# Mutating an antibody Fv against an archaeal MarR family regulator

The target is a MarR family transcriptional regulator from a Thermoprotei archaeon, possibly a single domain of it.

Target sequence: MGCNIDEHAVITLLHSLAAISPSKARSIHELASYLKCKIEDIKGILNRLHEEGYVDKVDNKFFLATKGWLKVLMYYT

Starting Fv, numbered sequentially along each chain (H: marks heavy-chain residues, L: light-chain residues, and target residues have no prefix): VH: QVQLQQSGPELVRPGVSVKISCKGSGHILIGDLFHWVRQSHVKSLEWIGVIVPNSGWTNYNQRFKGKATMTVDKSSSTAYLELARLTSEDSAIYYCSRENILPTEKEVYWGQGTTLTVSS VL: DIMLTQSPLSLPVSLGDQASISCRSSQGLFGRDGKNGFEWYLQKPGQSPKLLIYKASKRASGVPDRFSGSGSGTDFILKISRVEAEDLGVYYCFQFLGVIGTFGGGTKLEIK

The two are predicted to dock like this:
């Protein structure tokens, strides 16, 4: 059964974990565990979010960039 | 094209408050941000803060906390900046600007500026 | 707080000259987020500021290709390959990181 999670779910998770700065970045394993997805499935979503500027990364960990934080604030988490 | 129209110049005495308006043409959109910026002869451009009009969320430059209050009336597409307990140091041109963070290409619109003079 | 320091404060040129304006951040603006929030504005006399460059290096709509931006980390540069009369005014760098904005002090581009 494949992972049926979208970009909004990943952004919302990062926000709820307070992953909003480099020091609070979360590993892909941790994110995959919360979402109950294979790492391969969320890697694609994370790469797209990174390309679009919603998510940034440090040392293979992920956090919300400014644009991602603003998107959460606009849609009322 | 979205156009921002600010309220006219203000000449006020120290100690009072003033509320500057910034009316956008068109409807408030998801992704919109309004910024407020001031410009004086002594200091260049100073960022005052940002408001997310869809949710009302705000963030202020530390220097303007307690001085500035930003609000938006979504029904009139109008952003407001209220400045409290004015002193001569608050004399400046106050600008609003508007952007939307969702489009791939960035466009930023600026109001014409509102001159505030605080006379002793 | 992040501070942006521009140099020079005044840049006298002849028309057709190459011009280079520097903006230095007090803290590194690393990663994609740091660059994505970095911008250059031009304010011509009597006008509101206008966006020239966003994401450190992308030209805004209608901006001539003689304008180019570059840099990362602490150091950002705006270049004008051949200055024209319409380019005169005050240039500001700006960054918006962590939902906090900061302007540089400005660089006045003026005729010798």
């Amino acid at each position: 059964m494949g992972c049926n999670i979208d970009e909004h779910a990943v952004i919302t998770l990062l926000h709820s974990l307070a992953a909003i700065s480099p020091s609070k970045a979360r590993s892909i394993h941790e994110l995959a565990s919360y979402l109950k997805c294979k790492i391969e499935d969320i890697k694609g979503i994370l790469n797209r979010l990174h390309e679009e500027g919603y998510v940034d990364k440090v040392d293979n960990k992920f956090f919300l960039a400014t644009k991602g934080w603003l998107k959460v604030l606009m849609y009322y988490t | 094209q979205v156009q921002l129209q600010q309220s006219g110049p203000e000449l006020v005495r120290p100690g009072v408050s003033v509320k500057i308006s910034c009316k956008g043409s068109g409807h408030i959109l998801i992704g919109d941000l309004f910024h407020w910026v001031r410009q004086s002869h002594v200091k260049s451009l100073e960022w005052i803060g940002v408001i997310v009009p869809n949710s009302g969320w705000t963030n202020y430059n530390q220097r303007f906390k307690g001085k500035a209050t930003m609000t938006v009336d979504k029904s009139s597409s109008t952003a407001y900046l209220e400045l409290a307990r004015l002193t001569s140091e608050d004399s400046a041109i106050y600008y609003c600007s508007r952007e939307n963070i969702l489009p791939t290409e960035k466009e930023v619109y600026w109001g014409q500026g509102t001159t505030l003079t605080v006379s002793s | 707080d992040i501070m942006l320091t521009q140099s020079p404060l005044s840049l006298p040129v002849s028309l057709g000259d190459q011009a280079s304006i520097s903006c230095r951040s007090s803290q590194g603006l690393f990663g994609r987020d740091g660059k994505n929030g970095f911008e250059w504005y031009l304010q011509k006399p009597g006008q509101s500021p206008k966006l020239l460059i966003y994401k450190a290096s992308k030209r805004a709509s209608g901006v001539p290709d003689r304008f180019s931006g570059s840099g990362s980390g602490t150091d950002f540069i705006l270049k004008i390959s051949r200055v024209e009369a319409e380019d005169l005014g005050v240039y500001y760098c700006f960054q918006f990181l962590g939902v906090i904005g900061t302007f540089g002090g400005g660089t006045k581009l003026e005729i010798k």

Every structure and binding effect here is inferred by computation, and none is observed.

## Round 1: H:L102D

Relative to the starting design, H:L102D is predicted to strengthen the interaction. The CDR-H3 leucine only grazes Y54 and Y75, whereas aspartate hydrogen bonds to Y75, and H:I30 gains contact with M74. A carboxylate is a good partner for a tyrosine hydroxyl, which probably makes it more useful here than a loosely placed hydrocarbon. This variant becomes the running best.

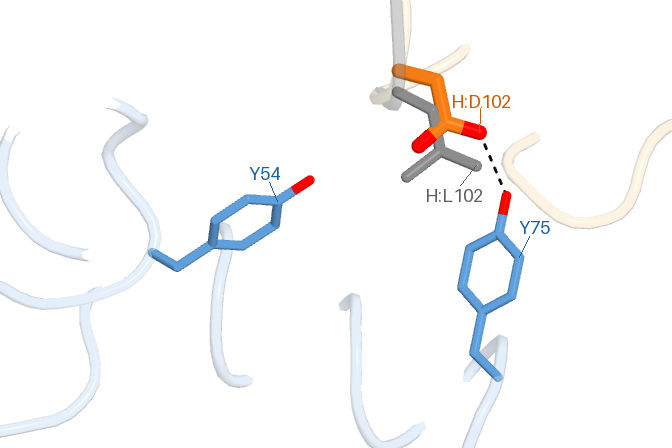
H:L102D beside target Y54 and Y75, with the old side chain gray, the new one orange and the target's residues blue. Dashes in these pictures mark polar contacts in a single prediction; the discussion ignores those that don't recur across predictions.

## Round 2: H:I30L

The predicted effect of H:I30L is a decrease in binding. In CDR-H1, isoleucine lies against M74 and Y75 of a target helix. Leucine reaches only Y75, while H:I101 picks up K71. The two side chains are isomers, so shape may matter, though the lost M74 contact need not be the cause. Isoleucine stays.

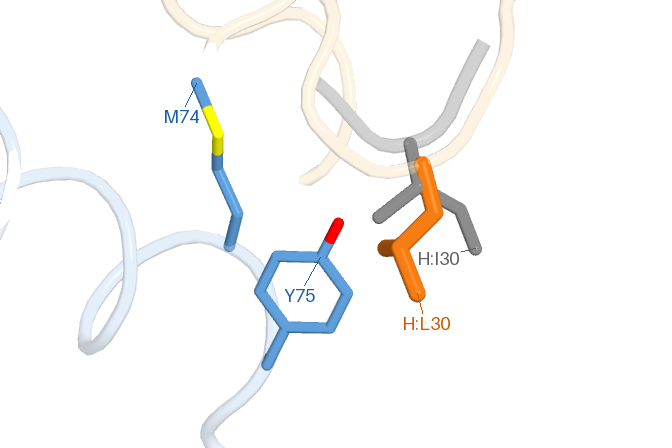
H:I30L with target M74 and Y75.

## Round 3: L:D33A, L:F96L, L:G98F

Once L:D33A, L:F96L and L:G98F are in the sequence, affinity is expected to be lower. In CDR-L1, alanine keeps the backbone hydrogen bond to D56 but gives up aspartate's packing against A65 and T66 and its hydrogen bonds to T66. In CDR-L3, L:L96 still touches T66, and L:F98 keeps its backbone bond to T66 while reaching S21 and P22. Losing the aspartate's contacts is a plausible cost, but the mutations are not separated. None is kept.

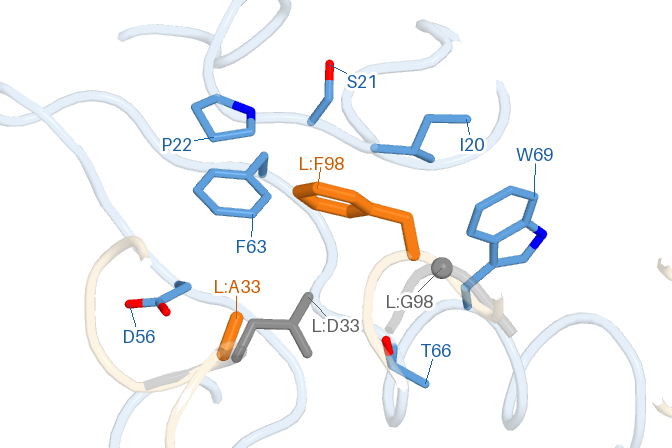
L:D33A and L:G98F among target I20, S21, P22, D56, F63, T66 and W69.

## Round 4: H:L33V, H:S55D, L:R32T

For the variant with H:L33V, H:S55D and L:R32T, predicted affinity declines sharply. In the running best, H:L33 rests on M74, H:S55 in CDR-H2 hydrogen bonds to the L73 backbone, and L:R32 lies along H50 and E51, bonding to their backbones and, through its own backbone, to D56. The variant cannot be placed reliably, so its contacts are unknown. Shortening the leucine and arginine, or putting a negative charge near a backbone carbonyl, could each hurt. All are dropped.

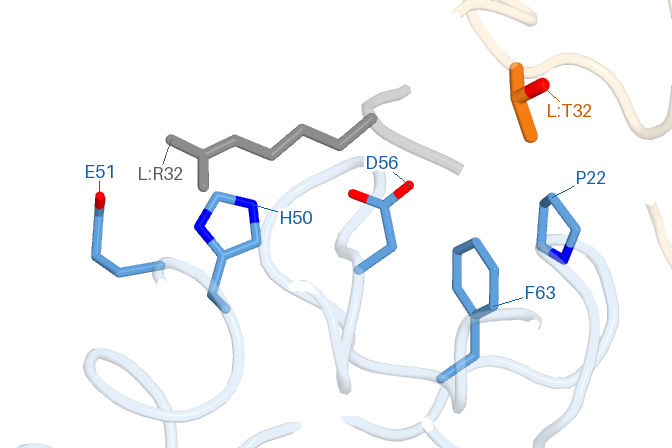
L:R32T, laid onto the earlier design's pose, with target P22, H50, E51, D56 and F63.

## Round 5: H:L33M

The H:L33M variant is predicted to bind far worse. The CDR-H1 leucine sits against M74, and methionine leaves no dependable model of the complex. Because this mutation stands alone, it suggests that hydrophobicity is not enough here and that leucine's compact, branched shape matters. Leucine stays.

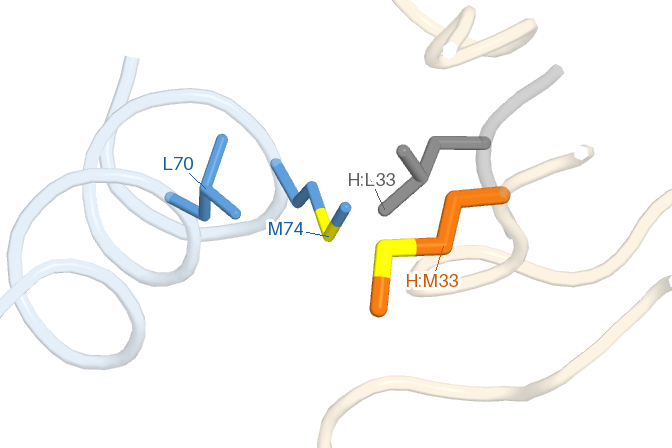
H:L33M with target L70 and M74.

## Round 6: H:I30W, L:R32H, L:V99Q

Relative to the running best, H:I30W, L:R32H and L:V99Q together weaken the modelled interaction. Tryptophan trades Y75 for K71 and keeps M74. Histidine keeps the bonds to the H50 backbone and D56, but lies against G53 and D56 instead of H50 and E51. Glutamine, replacing a CDR-L3 valine that nestles against W69 and L70, leaves L70 to touch and hydrogen bond to T66.

The whole pose shifts. H:V52 gains L70, H:I101 gains T66 and H:D102 gains K67, but H:L33 leaves M74, and H:N54 and H:S55 lose their bonds to the M74 and L73 backbones. The new contacts apparently do not repay that loosened hold on the helix, and the variant is set aside.

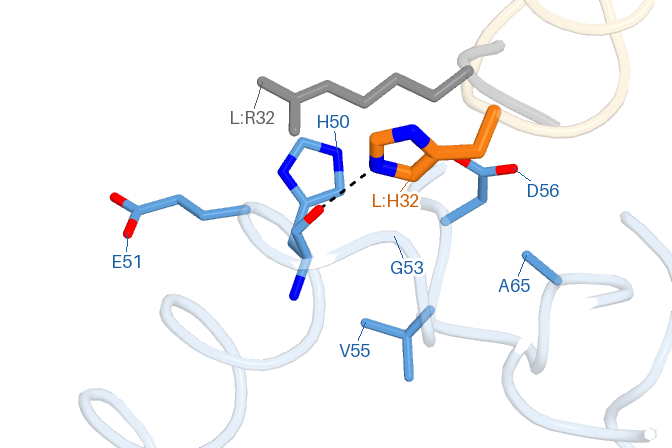
L:R32H with target H50, E51, G53, V55, D56 and A65.

## Round 7: L:D33Q

For L:D33Q, the computed change in binding is essentially none. Glutamine preserves the bonds to D56 and the T66 backbone and lies against D56 and A65. It loses the bond to the T66 side chain, and neither it nor L:F96 now rests against T66. A negative charge therefore seems unnecessary here, provided a polar side chain still reaches the backbone. The running best keeps aspartate.

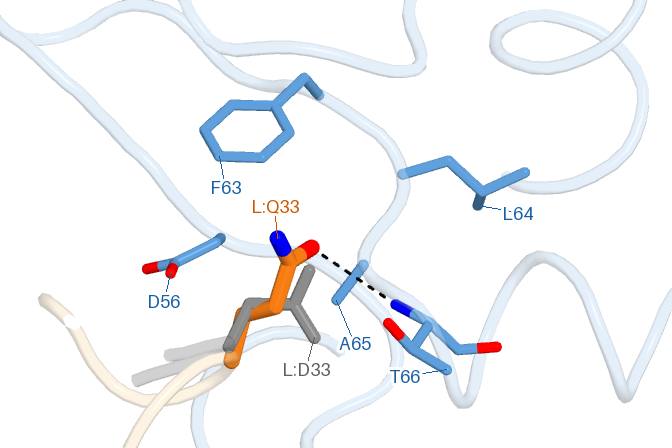
L:D33Q with target D56, F63, L64, A65 and T66.

## Round 8: H:G31A, H:W57F, L:G98I

With H:G31A, H:W57F and L:G98I in place, predicted affinity is lower. Alanine in CDR-H1 meets Y75, where glycine only brushes M74 and Y75. Phenylalanine in CDR-H2 covers L73 as tryptophan does, and isoleucine retains the backbone bond to T66 without adding anything. These contacts do not explain the decline, and the mutations are not carried forward.

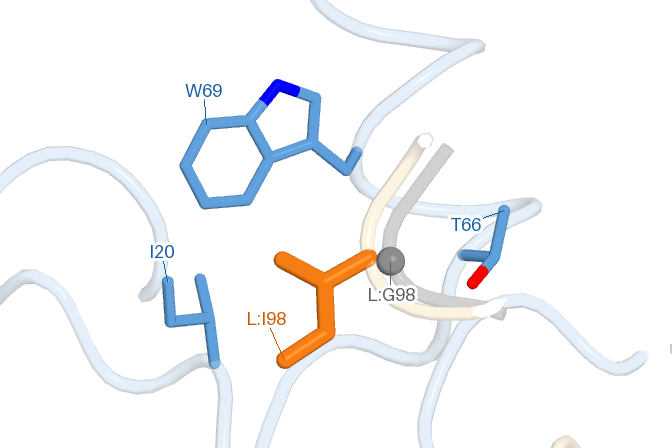
L:G98I with target I20, T66 and W69.

## Round 9: H:I30M, H:S55I

For the H:I30M and H:S55I variant, computed affinity falls steeply, and no trustworthy pose emerges. The mutations replace the isoleucine against M74 and Y75 and the serine bonded to the L73 backbone. An isoleucine side chain cannot make serine's hydrogen bond, and H:S55 is also replaced in round 4, so suspicion falls there, although neither round isolates it. Both are discarded.

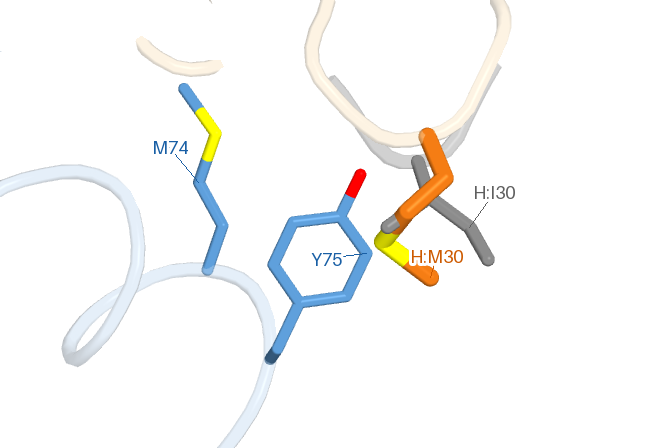
H:I30M with target M74 and Y75.

## Round 10: H:L29S, H:I30K, H:W57Y

The variant carrying H:L29S, H:I30K and H:W57Y is predicted to bind better. H:29 makes no lasting target contact as either residue, lysine lies against Y75 but not M74, and tyrosine keeps an aromatic ring on L73. The unchanged H:G31 gains a backbone hydrogen bond to Y75, perhaps because CDR-H1 settles differently. No single mutation can take the credit, but the M74 contact from H:30, also lost in round 2, appears dispensable. All three enter the running best.

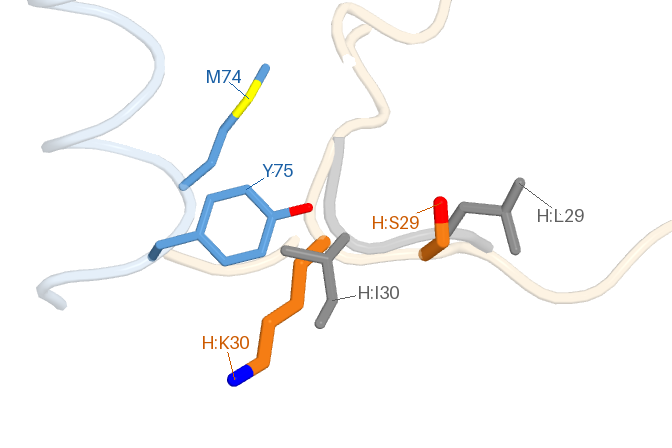
H:I30K and H:L29S with target M74 and Y75.

## Round 11: H:L33E, H:Y57L, H:I101W

Relative to the running best, H:L33E, H:Y57L and H:I101W are predicted to make the interaction much weaker. H:L33 and CDR-H3's H:I101 both press against L70 and M74, while H:Y57 covers L73. The variant has no reliable placement. Bringing a charge and a bulky ring to this hydrophobic patch while removing the aromatic from L73 offers several possible causes. None of the mutations is retained.

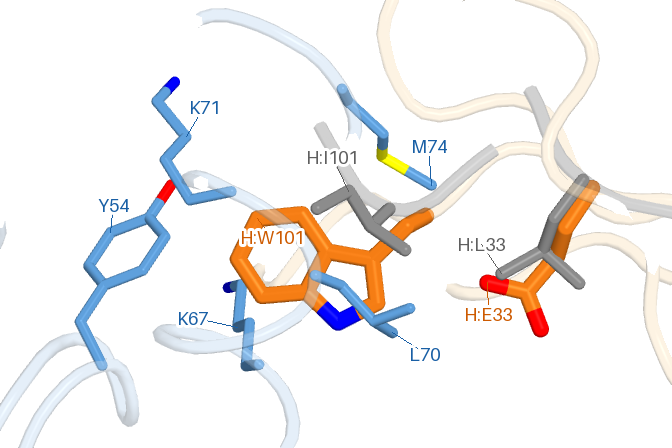
H:I101W and H:L33E, laid onto the earlier design's pose, with target Y54, K67, L70, K71 and M74.

## Round 12: L:V99Y

The predicted effect of L:V99Y is a large decrease in binding. Valine fits against W69 and L70, and with tyrosine the complex cannot be modelled with confidence. The space probably suits a small hydrophobic side chain, consistent with the longer, polar glutamine leaving L70 in round 6. Valine stays.

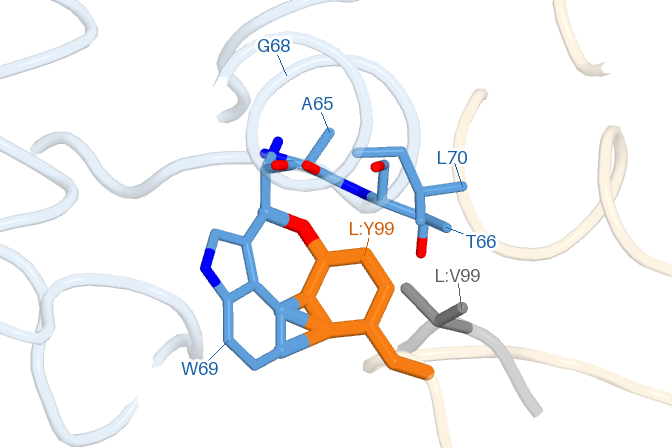
L:V99Y with target A65, T66, G68, W69 and L70.

## Round 13: H:G31L, H:N54L, L:G98A

Once H:G31L, H:N54L and L:G98A are introduced, affinity is expected to be much lower, and the binding geometry becomes uncertain. In the running best, H:G31 and L:G98 bond through their backbones to Y75 and T66, and H:N54 in CDR-H2 bonds to the M74 backbone. Leucine could crowd H:31 and lacks asparagine's amide at H:54, but the blame cannot be divided. The running best is unchanged.

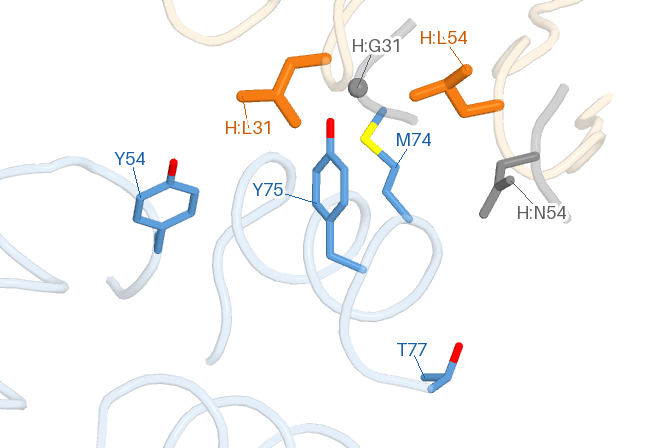
H:G31L and H:N54L with target Y54, M74, Y75 and T77.

## Round 14: L:G31Y, L:G98Q

For the L:G31Y and L:G98Q variant, predicted affinity improves. The CDR-L1 glycine only skims D56 and K57, whereas tyrosine reaches the nonpolar P22 and V58. Glutamine keeps the backbone bond to T66 and adds a hydrogen bond to the backbone of I20, in a target loop, which the nonpolar side chains tried at L:98 cannot supply. Either mutation or both may be responsible, and both join the running best.

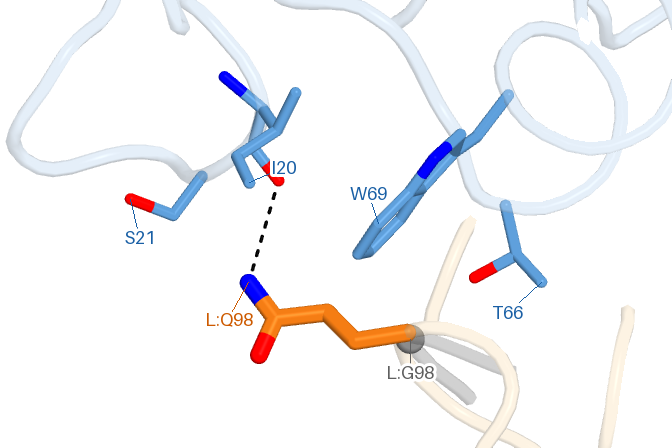
L:G98Q with target I20, S21, T66 and W69.

## Round 15: H:N54K, L:F30Y

The variant with H:N54K and L:F30Y is predicted to bind worse. Lysine leans on M74 but loses asparagine's bond to its backbone. H:D102 gains a hydrogen bond to Y54 and no longer rests against Y75. L:30, in CDR-L1, makes no persistent target contact as either residue, so H:N54K is the likelier cause, though it is not tested alone. Neither is kept.

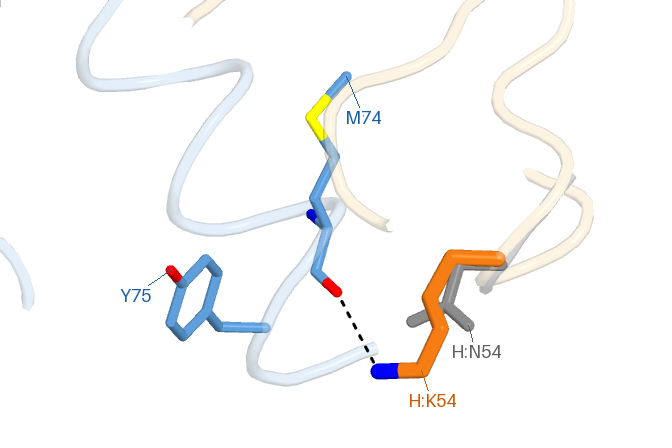
H:N54K with target M74 and Y75.

## The final design

The overall best comes from round 14 and carries H:L29S, H:I30K, H:W57Y, H:L102D, L:G31Y and L:G98Q. It is predicted to bind far better than the starting design, and its modelled interface is moderately confident.

Final sequence: VH: QVQLQQSGPELVRPGVSVKISCKGSGHISKGDLFHWVRQSHVKSLEWIGVIVPNSGYTNYNQRFKGKATMTVDKSSSTAYLELARLTSEDSAIYYCSRENIDPTEKEVYWGQGTTLTVSS VL: DIMLTQSPLSLPVSLGDQASISCRSSQGLFYRDGKNGFEWYLQKPGQSPKLLIYKASKRASGVPDRFSGSGSGTDFILKISRVEAEDLGVYYCFQFLQVIGTFGGGTKLEIK

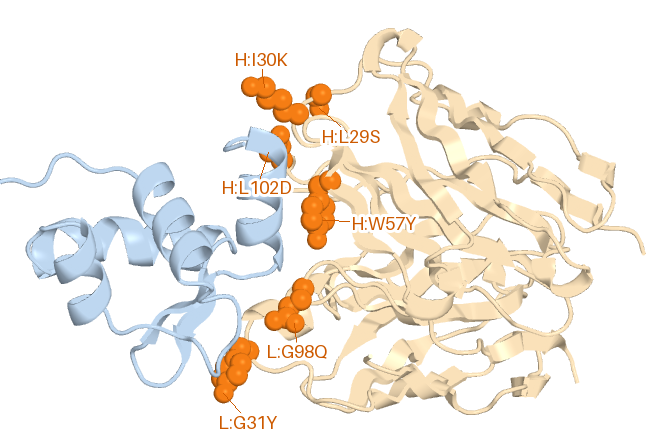
The final complex, with the target pale blue, the binder pale orange and the side chains that differ from the start as orange spheres.

## What this target wants from a binder

The predictions favor closely fitted hydrophobic residues on the helix running from T66 to Y75: H:L33 and H:I101 against L70 and M74, H:V52 against M74, L:V99 against W69 and L70, and an aromatic at H:57 over L73.

Around that patch, they favor hydrogen-bonding partners. H:N54 and H:S55 engage the M74 and L73 backbones, while H:D102 and the backbone of H:G31 engage Y75. On the light chain, L:R32 holds H50 and D56, and aspartate or glutamine at L:33 reaches the T66 backbone. Tyrosine at L:31 and glutamine at L:98, favored as a pair, extend the interface to P22, V58 and I20.

The clearest changes to avoid are methionine at H:33, tyrosine at L:99 and, less severely, leucine at H:30, each unfavorable on its own. Replacing H:G31, H:N54, H:S55 or L:R32 also accompanies weaker predicted binding, though only in combination with other mutations.